Biochemist: The target is a thioesterase domain-containing protein from Actinomycetes: MTDPDFHRQWADFYEDVDDVAVSLGLQPVSADDDHVHLRMPLQPHIRQIAGMFSAASLFGLADVCATWLAMRHVPQGQFPLLVQSSTNLIANTSGGHAHAVATLVKAGRTLVVAQVRVTDDTDRVLAVVTNTMVPR

The starting nanobody, numbered sequentially along its chain, is: EVQLQESGGGLVQAGGSLRLSCAASGRLSSVLYMGWFRQAPGKEREFVAEIDWSSGSTYYADSVKGRFTISRDNAKNTVYLQMNSLKPEDTAVYYCAALTTDGSYTPYWGQGTQVTVSS

Predicted complex (target, then binder):
């Protein structure tokens, strides 16, 4: 069941903040304890020279997505700090949106591991990212 | 759990206009964005335009800016695409799409309507 408060939490978190999530134009779609879904419209400042998403923007989308999922699985008062990432860039697109869906590989006491599937609007895979995060 | 039905496609001469409609039904409270994509033969489906269902804000692909206008009629649960100054390059199947919060993770799609622009 999706969290009905996610959009408000997103808006409150970024309201007065100069953050990469805001700069990338990330938009909340849905979340619960098992997933976070974000999307990122292709905009001029995140394009690479061929007019498609830059690799940095696709990683940024995935990283923010994984972090929001992990935040639901760390103890109150702690924050998930990224300590390892593996990124495979598979394809790209020249228009529309990139979607990121983060899911858990492991939500343990000492580690949270999330995998993020990044797709275009037609479910074509653009990237797969695996992030290992430590509660602190 | 959203169903989409496009209409309004057809054959039109270059420089002409056409208006597409997409009627939505089903669980509409979960809809965040509605919009249009198109797919020409031998090409990938590409984004055309979208509207944020709550705010009414609109977004367009560079290739259609200034020529196409997306709008909505909330009373009819319908989104429109007004296409002006049509070019042969606009020839494609046009698909209505809806992005929802229901956990599908990709848009729901209509069946498509053909637009053919003759030179």
């Amino acid at each position: 069941m999706t969290d009905p408060d996610f959009h408000r939490q997103w808006a409150d978190f970024y309201e007065d903040v100069d953050d990469v999530a805001v700069s990338l134009g990330l938009q909340p779609v849905s979340a619960d304890d098992d997933h976070v879904h974000l999307r990122m419209p292709l905009q001029p400042h995140i394009r690479q020279i061929a007019g498609m998403f830059s690799a940095a923007s696709l990683f940024g989308l995935a990283d923010v997505c994984a972090t929001w999922l992990a935040m639901r699985h760390v103890p109150q008062g702690q924050f998930p700090l990224l300590v390892q990432s593996s990124t495979n860039l598979i394809a790209n697109t020249s228009g529309g949106h990139a979607h990121a869906v983060a899911t858990l590989v492991k939500a343990g006491r000492t580690l949270v591991v999330a995998q993020v599937r990044v797709t275009d609007d037609t479910d074509r895979v653009l990237a797969v990212v695996t992030n290992t995060m430590v509660p602190r | 759990e959203v169903q989409l039905q496009e209409s309004g496609g057809g054959l039109v001469q270059a420089g002409g206009s056409l208006r597409l409609s997409c009627a939505a039904s089903g669980r509409l409270s979960s809809v965040l964005y509605m919009g249009w994509f198109r797919q020409a033969p031998g090409k990938e489906r590409e984004f055309v335009a979208e509207i944020d269902w709550s705010s009414g804000s609109t977004y367009y692909a560079d290739s259609v800016k200034g020529r196409f206008t997306i709008s909505r009629d909330n009373a009819k649960n319908t989104v429109y695409l007004q296409m002006n100054s049509l070019k042969p390059e606009d020839t494609a199947v046009y698909y209505c799409a809806a992005l929802t919060t229901d956990g599908s993770y990709t848009p729901y799609w209509g069946q498509g309507t053909q637009v053919t622009v003759s030179s």

Structural biologist: Every structure here, and every verdict on whether binding rises, falls or holds, is computed rather than measured.

Biochemist: What happens with L to D at position 32 and Y to R at position 59?

Structural biologist: The design ranks far worse than the starting baseline, with no reliable placement on the target. L32, in CDR1, lies against the target's H7 and V29, while Y59, in CDR2, has no consistent partner. A charge may be unwelcome beside that valine, but the two effects can't be separated.

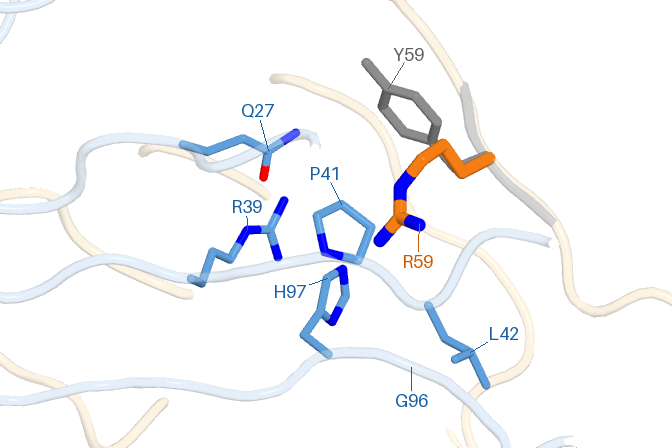
Y to R at position 59, overlaid on the baseline pose near target R39, P41 and H97, with the old side chain gray, the new one orange and target residues blue. These views use one predicted model apiece and draw its polar contacts as dashes; the discussion ignores those that don't recur across predictions.

Biochemist: And Y to F at position 33, E to K at 50 and P to S at 107?

Structural biologist: It is predicted to bind much worse, and its pose is uncertain. In the baseline, CDR1's Y33 rests against target R39, CDR2's E50 forms a salt bridge with that arginine and hydrogen-bonds to target H97, and CDR3's P107 only grazes target D121. Lysine would put like charges together, a plausible cause.

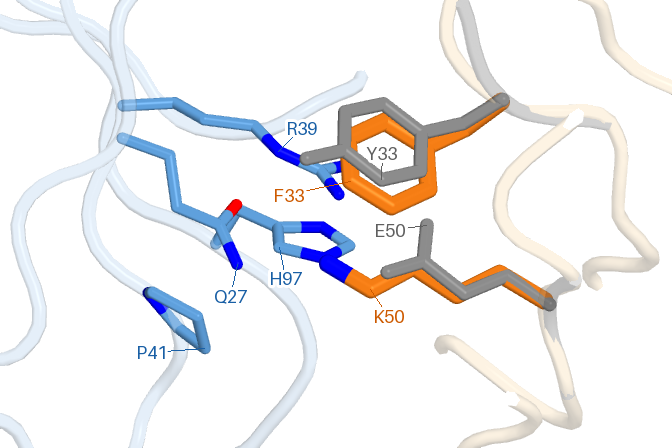
Y to F at 33 and E to K at 50, overlaid near target R39 and H97.

Biochemist: What about E to D at position 50, Y to R at 59 and T to M at 101?

Structural biologist: The modelled interaction gets far weaker, leaving no dependable pose. Aspartate keeps the charge but may be too short to reach target R39 and H97. The other mutations could also contribute, though CDR3's T101 only brushes the target's T2, H7, V29 and S30.

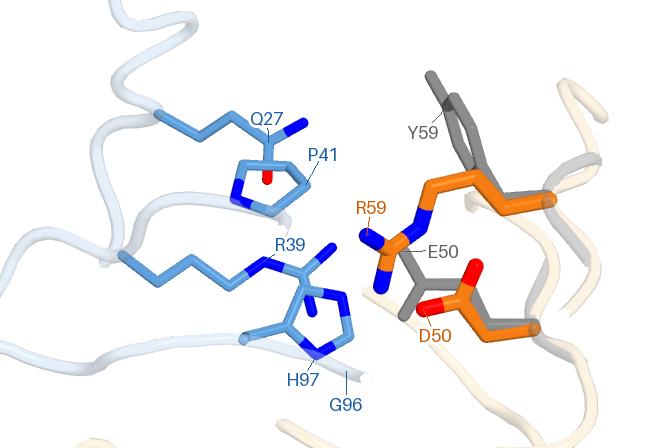
E to D at 50 and Y to R at 59, overlaid near target R39, P41 and H97.

Biochemist: How does E to Q at position 50 do alone?

Structural biologist: It ranks far worse and can't be placed with confidence. Glutamine has nearly glutamate's shape and can still hydrogen-bond, but cannot form a salt bridge with target R39. I infer that the negative charge matters here.

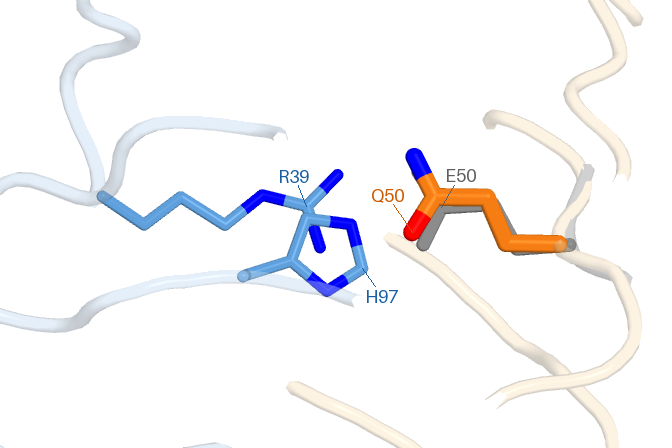
E to Q at 50, overlaid beside target R39 and H97.

Biochemist: Take Y to V at position 33, E to Y at 50 and P to R at 107.

Structural biologist: Predicted binding is much worse, with no settled pose. Both the ring and the carboxylate that meet target R39 are gone, and the new arginine may add repulsion nearby.

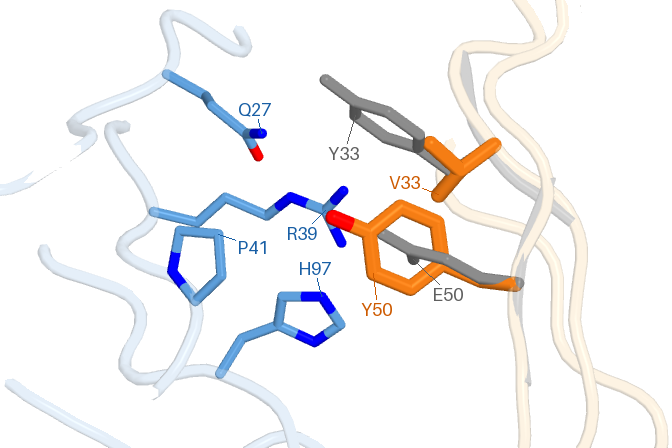
Y to V at 33 and E to Y at 50, overlaid near target Q27, R39 and H97.

Biochemist: And Y to W at position 33 by itself?

Structural biologist: The modelled interaction becomes much weaker, and the placement is unreliable. Tryptophan can stack against arginine, so being aromatic seems insufficient. The site beside target R39 may need tyrosine's size, its hydroxyl, or both.

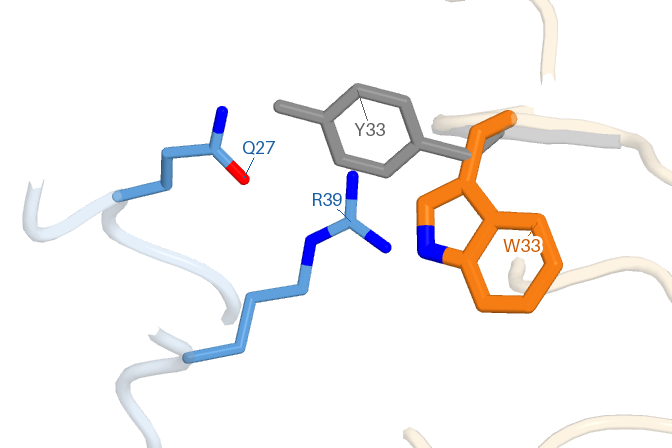
Y to W at 33, overlaid beside target Q27 and R39.

Biochemist: What comes of L to Y at position 32, Y to T at 59 and T to Y at 101?

Structural biologist: That design ranks far below the baseline and has no trustworthy pose. Binder positions 32 and 101 both face the target's H7 and V29, so two new rings might crowd that patch.

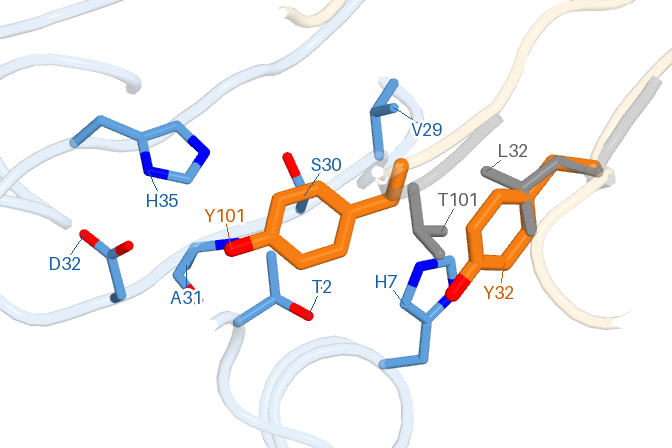
L to Y at 32 and T to Y at 101, overlaid near target H7, V29 and S30.

Biochemist: How about L to I at position 32 with L to Y at 99?

Structural biologist: It is predicted to bind far worse, and where it sits is unclear. The binder's L99, in CDR3, nestles against the target's V29, R39 and H99. Tyrosine may be too large there, although isoleucine's different branching at 32 could also matter.

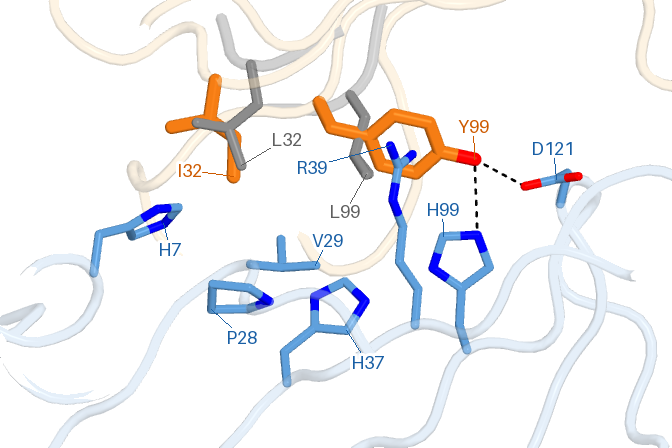
L to I at 32 and L to Y at 99, with target H7, V29, R39 and H99.

Biochemist: And Y to F at position 33 with T to I at 106?

Structural biologist: Much worse in rank, without a convincing pose. Phenylalanine keeps the ring beside target R39 but drops the hydroxyl, while isoleucine replaces a polar CDR3 residue touching target D123. Either loss of polarity could be responsible.

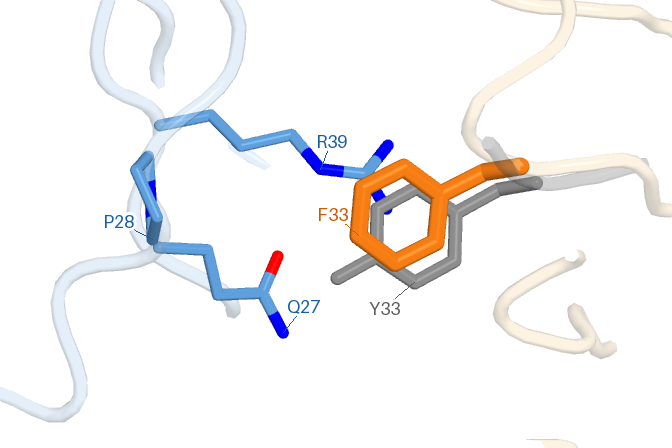
Y to F at 33, with target Q27, P28 and R39.

Biochemist: What does Y to Q at position 33 do with E to Y at 50?

Structural biologist: The modelled interaction is far weaker, and the pose is unresolved. Both replacements can hydrogen-bond, but neither supplies a negative charge for target R39, which fits the result for glutamine at 50.

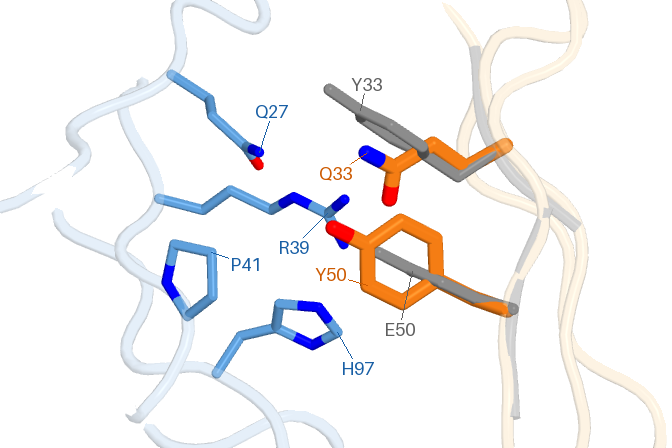
Y to Q at 33 and E to Y at 50, overlaid near target Q27, R39 and H97.

Biochemist: Consider L to V at position 32, Y to L at 59 and Y to F at 105.

Structural biologist: It ranks about the same, so the baseline stays. V32 keeps target H7 but loses V29, and L59 picks up target P41. F105, in CDR3, touches the target's H35, H37 and V101 just as tyrosine does, suggesting the ring does that work. The binder's Y33 and E50 gain hydrogen bonds to the target's P28 backbone and Q27 respectively, while its R45 leaves target T122. Gains and losses may cancel.

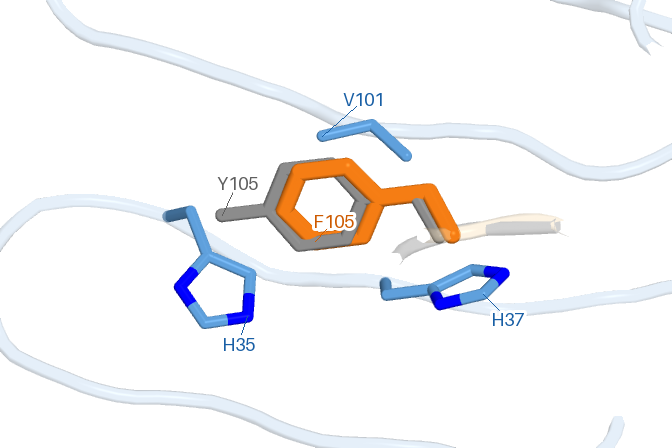
Y to F at 105, with target H35, H37 and V101.

Biochemist: What about D to N at position 52?

Structural biologist: This is predicted to bind better and becomes the baseline. Neither residue at this CDR2 position makes lasting contact with the target, so the effect looks indirect, perhaps through the loop's shape or charge. The binder's Y59 now touches target H97 and hydrogen-bonds to the G96 backbone. The binder's T101 gains a backbone hydrogen bond to target T2, while Y105 loses target H37.

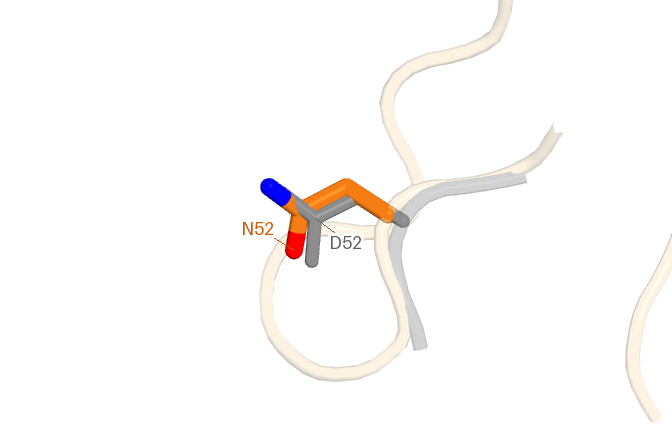
D to N at 52, with no target residue near enough to draw.

Biochemist: From there, Y to W at position 59, T to N at 101 and T to P at 106?

Structural biologist: The modelled interaction gets stronger, and all three carry forward. W59 gives up tyrosine's hydrogen bonds to the target's L42 and G96 backbone but spreads over P41, G96 and H97, a surface that may suit a broad ring. N101 keeps the backbone bond to target T2, and P106 still touches target D123. Y105 trades the target's H35 and V101 for H37, H99 and a hydrogen bond to T119, while Y33 loses one it has in the baseline to target Q27. No single mutation can take the credit.

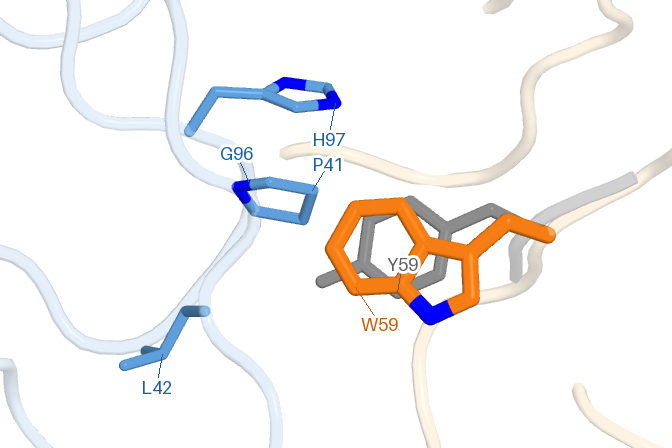
Y to W at 59, with target P41, L42, G96 and H97.

Biochemist: And E to Y at position 50 with P to A at 107?

Structural biologist: It ranks far worse, with no credible placement. P107 has little contact to lose, so the missing salt bridge to target R39 is the likelier cause.

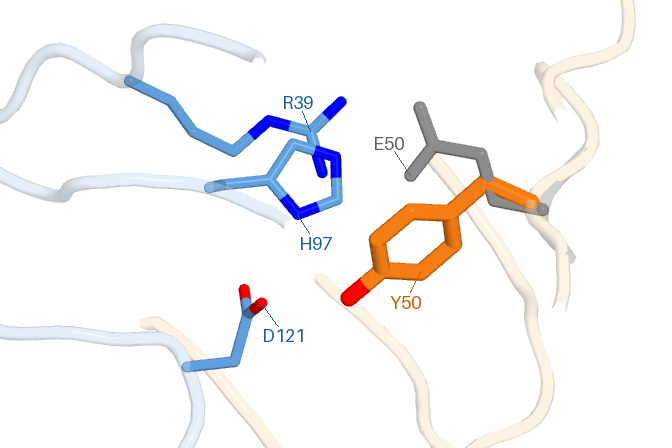
E to Y at 50, overlaid near target R39, H97 and D121.

Biochemist: How do L to I at position 99, Y to Q at 105 and P to N at 107 fare?

Structural biologist: The design is predicted to bind much worse, and its orientation is uncertain. Glutamine removes a ring that lies against the target's H37 and H99 and hydrogen-bonds to T119 and the D120 backbone. Isoleucine may also fit poorly against target V29 and R39.

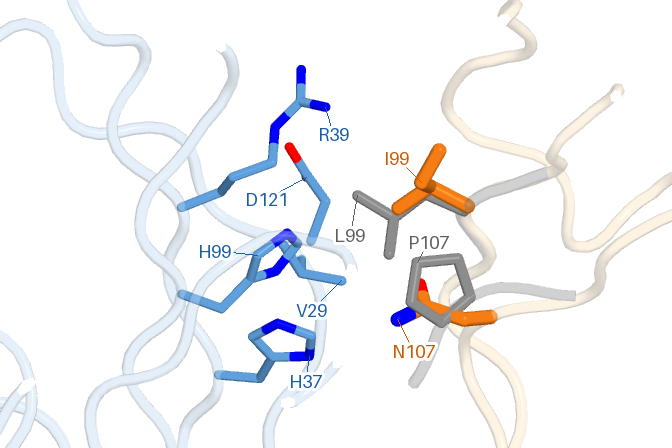
L to I at 99 and P to N at 107, overlaid near target V29, R39, H99 and D121.

Biochemist: What of Y to G at position 33, T to S at 100 and N to L at 101?

Structural biologist: The modelled interaction gets much weaker, and no pose is well supported. The binder's T100 only skims target V29, and N101 bonds to target T2 through its backbone. That makes losing the ring against target R39 my main suspect.

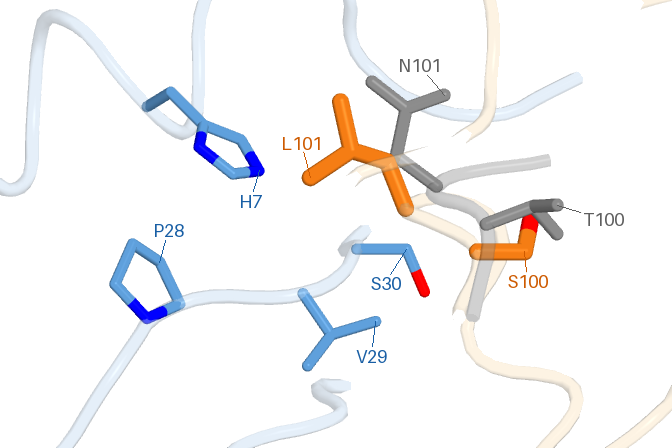
T to S at 100 and N to L at 101, overlaid near target H7, V29 and S30.

Biochemist: And T to F at position 100 with Y to L at 105?

Structural biologist: It ranks much worse and can't be reliably positioned. Leucine offers neither a flat face for the target's H37 and H99 nor a hydroxyl for T119. The added bulk near target V29 may hurt too.

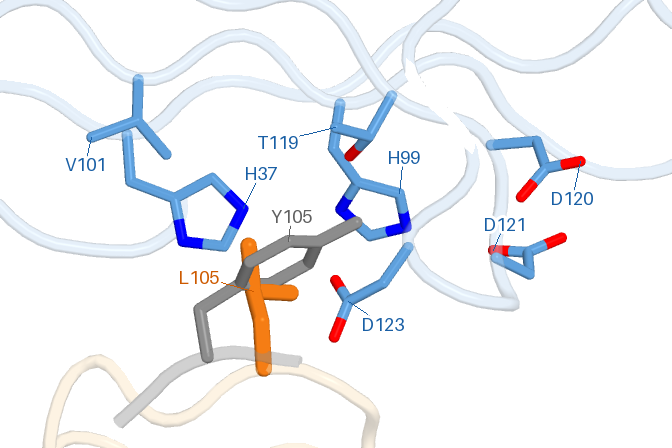
Y to L at 105, with target H37, H99, T119 and D120.

Biochemist: What happens with M to I at position 34 and P to Y at 107?

Structural biologist: It is predicted to bind better, and both are kept. Where proline only grazes target D121, Y107 lies against the target's H99 and D121 and hydrogen-bonds to both and to R39. Position 34, in CDR1, has no regular target partner either way. The tyrosine is the likelier contributor, though it isn't tested alone. Y33 regains its bond to target Q27, and Y105 regains target V101. The binder's R45, L99 and Y105 lose the target's T122, H99 and D120 backbone, respectively.

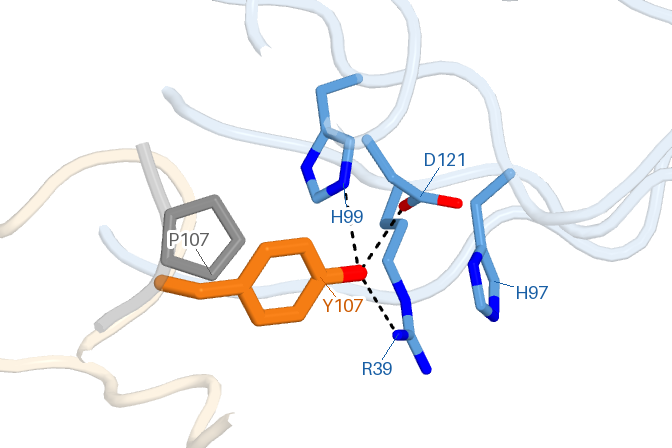
P to Y at 107, with target R39, H97, H99 and D121.

Biochemist: Which design is best overall?

Structural biologist: That one, carrying I34, N52, W59, N101, P106 and Y107. It ranks far better than the start, with a confidently predicted interface: EVQLQESGGGLVQAGGSLRLSCAASGRLSSVLYIGWFRQAPGKEREFVAEINWSSGSTWYADSVKGRFTISRDNAKNTVYLQMNSLKPEDTAVYYCAALTNDGSYPYYWGQGTQVTVSS

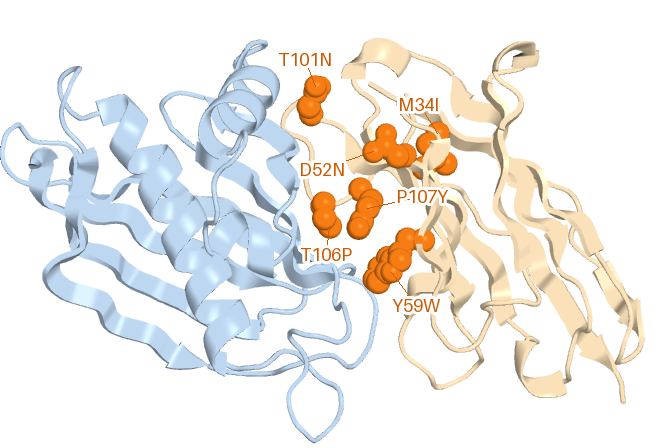
The final complex, with the target pale blue, the binder pale orange and side chains that differ from the start as orange spheres.

Biochemist: So what does this target want from a binder?

Structural biologist: The predictions favor surrounding target R39, on its strand, with glutamate at binder position 50, tyrosines at 33 and 107, and leucine at 99. They also favor a modest aliphatic residue at 32 for target H7 and V29, a broad ring at 59 over target P41, G96 and H97, an aromatic at 105 against target H37, and asparagine over aspartate at 52.

The framework contributes too, though none of it is varied: F37 meets target D121, F47 meets target G96 and H97, and E44 and D62 form salt bridges with target R124 and R47, respectively.

Above all, the predictions argue against replacing the binder's E50 or Y33, since even a single conservative mutation at either ranks far worse. Changing its L99 or removing the ring at 105 also looks risky, though that evidence comes only from combined mutations.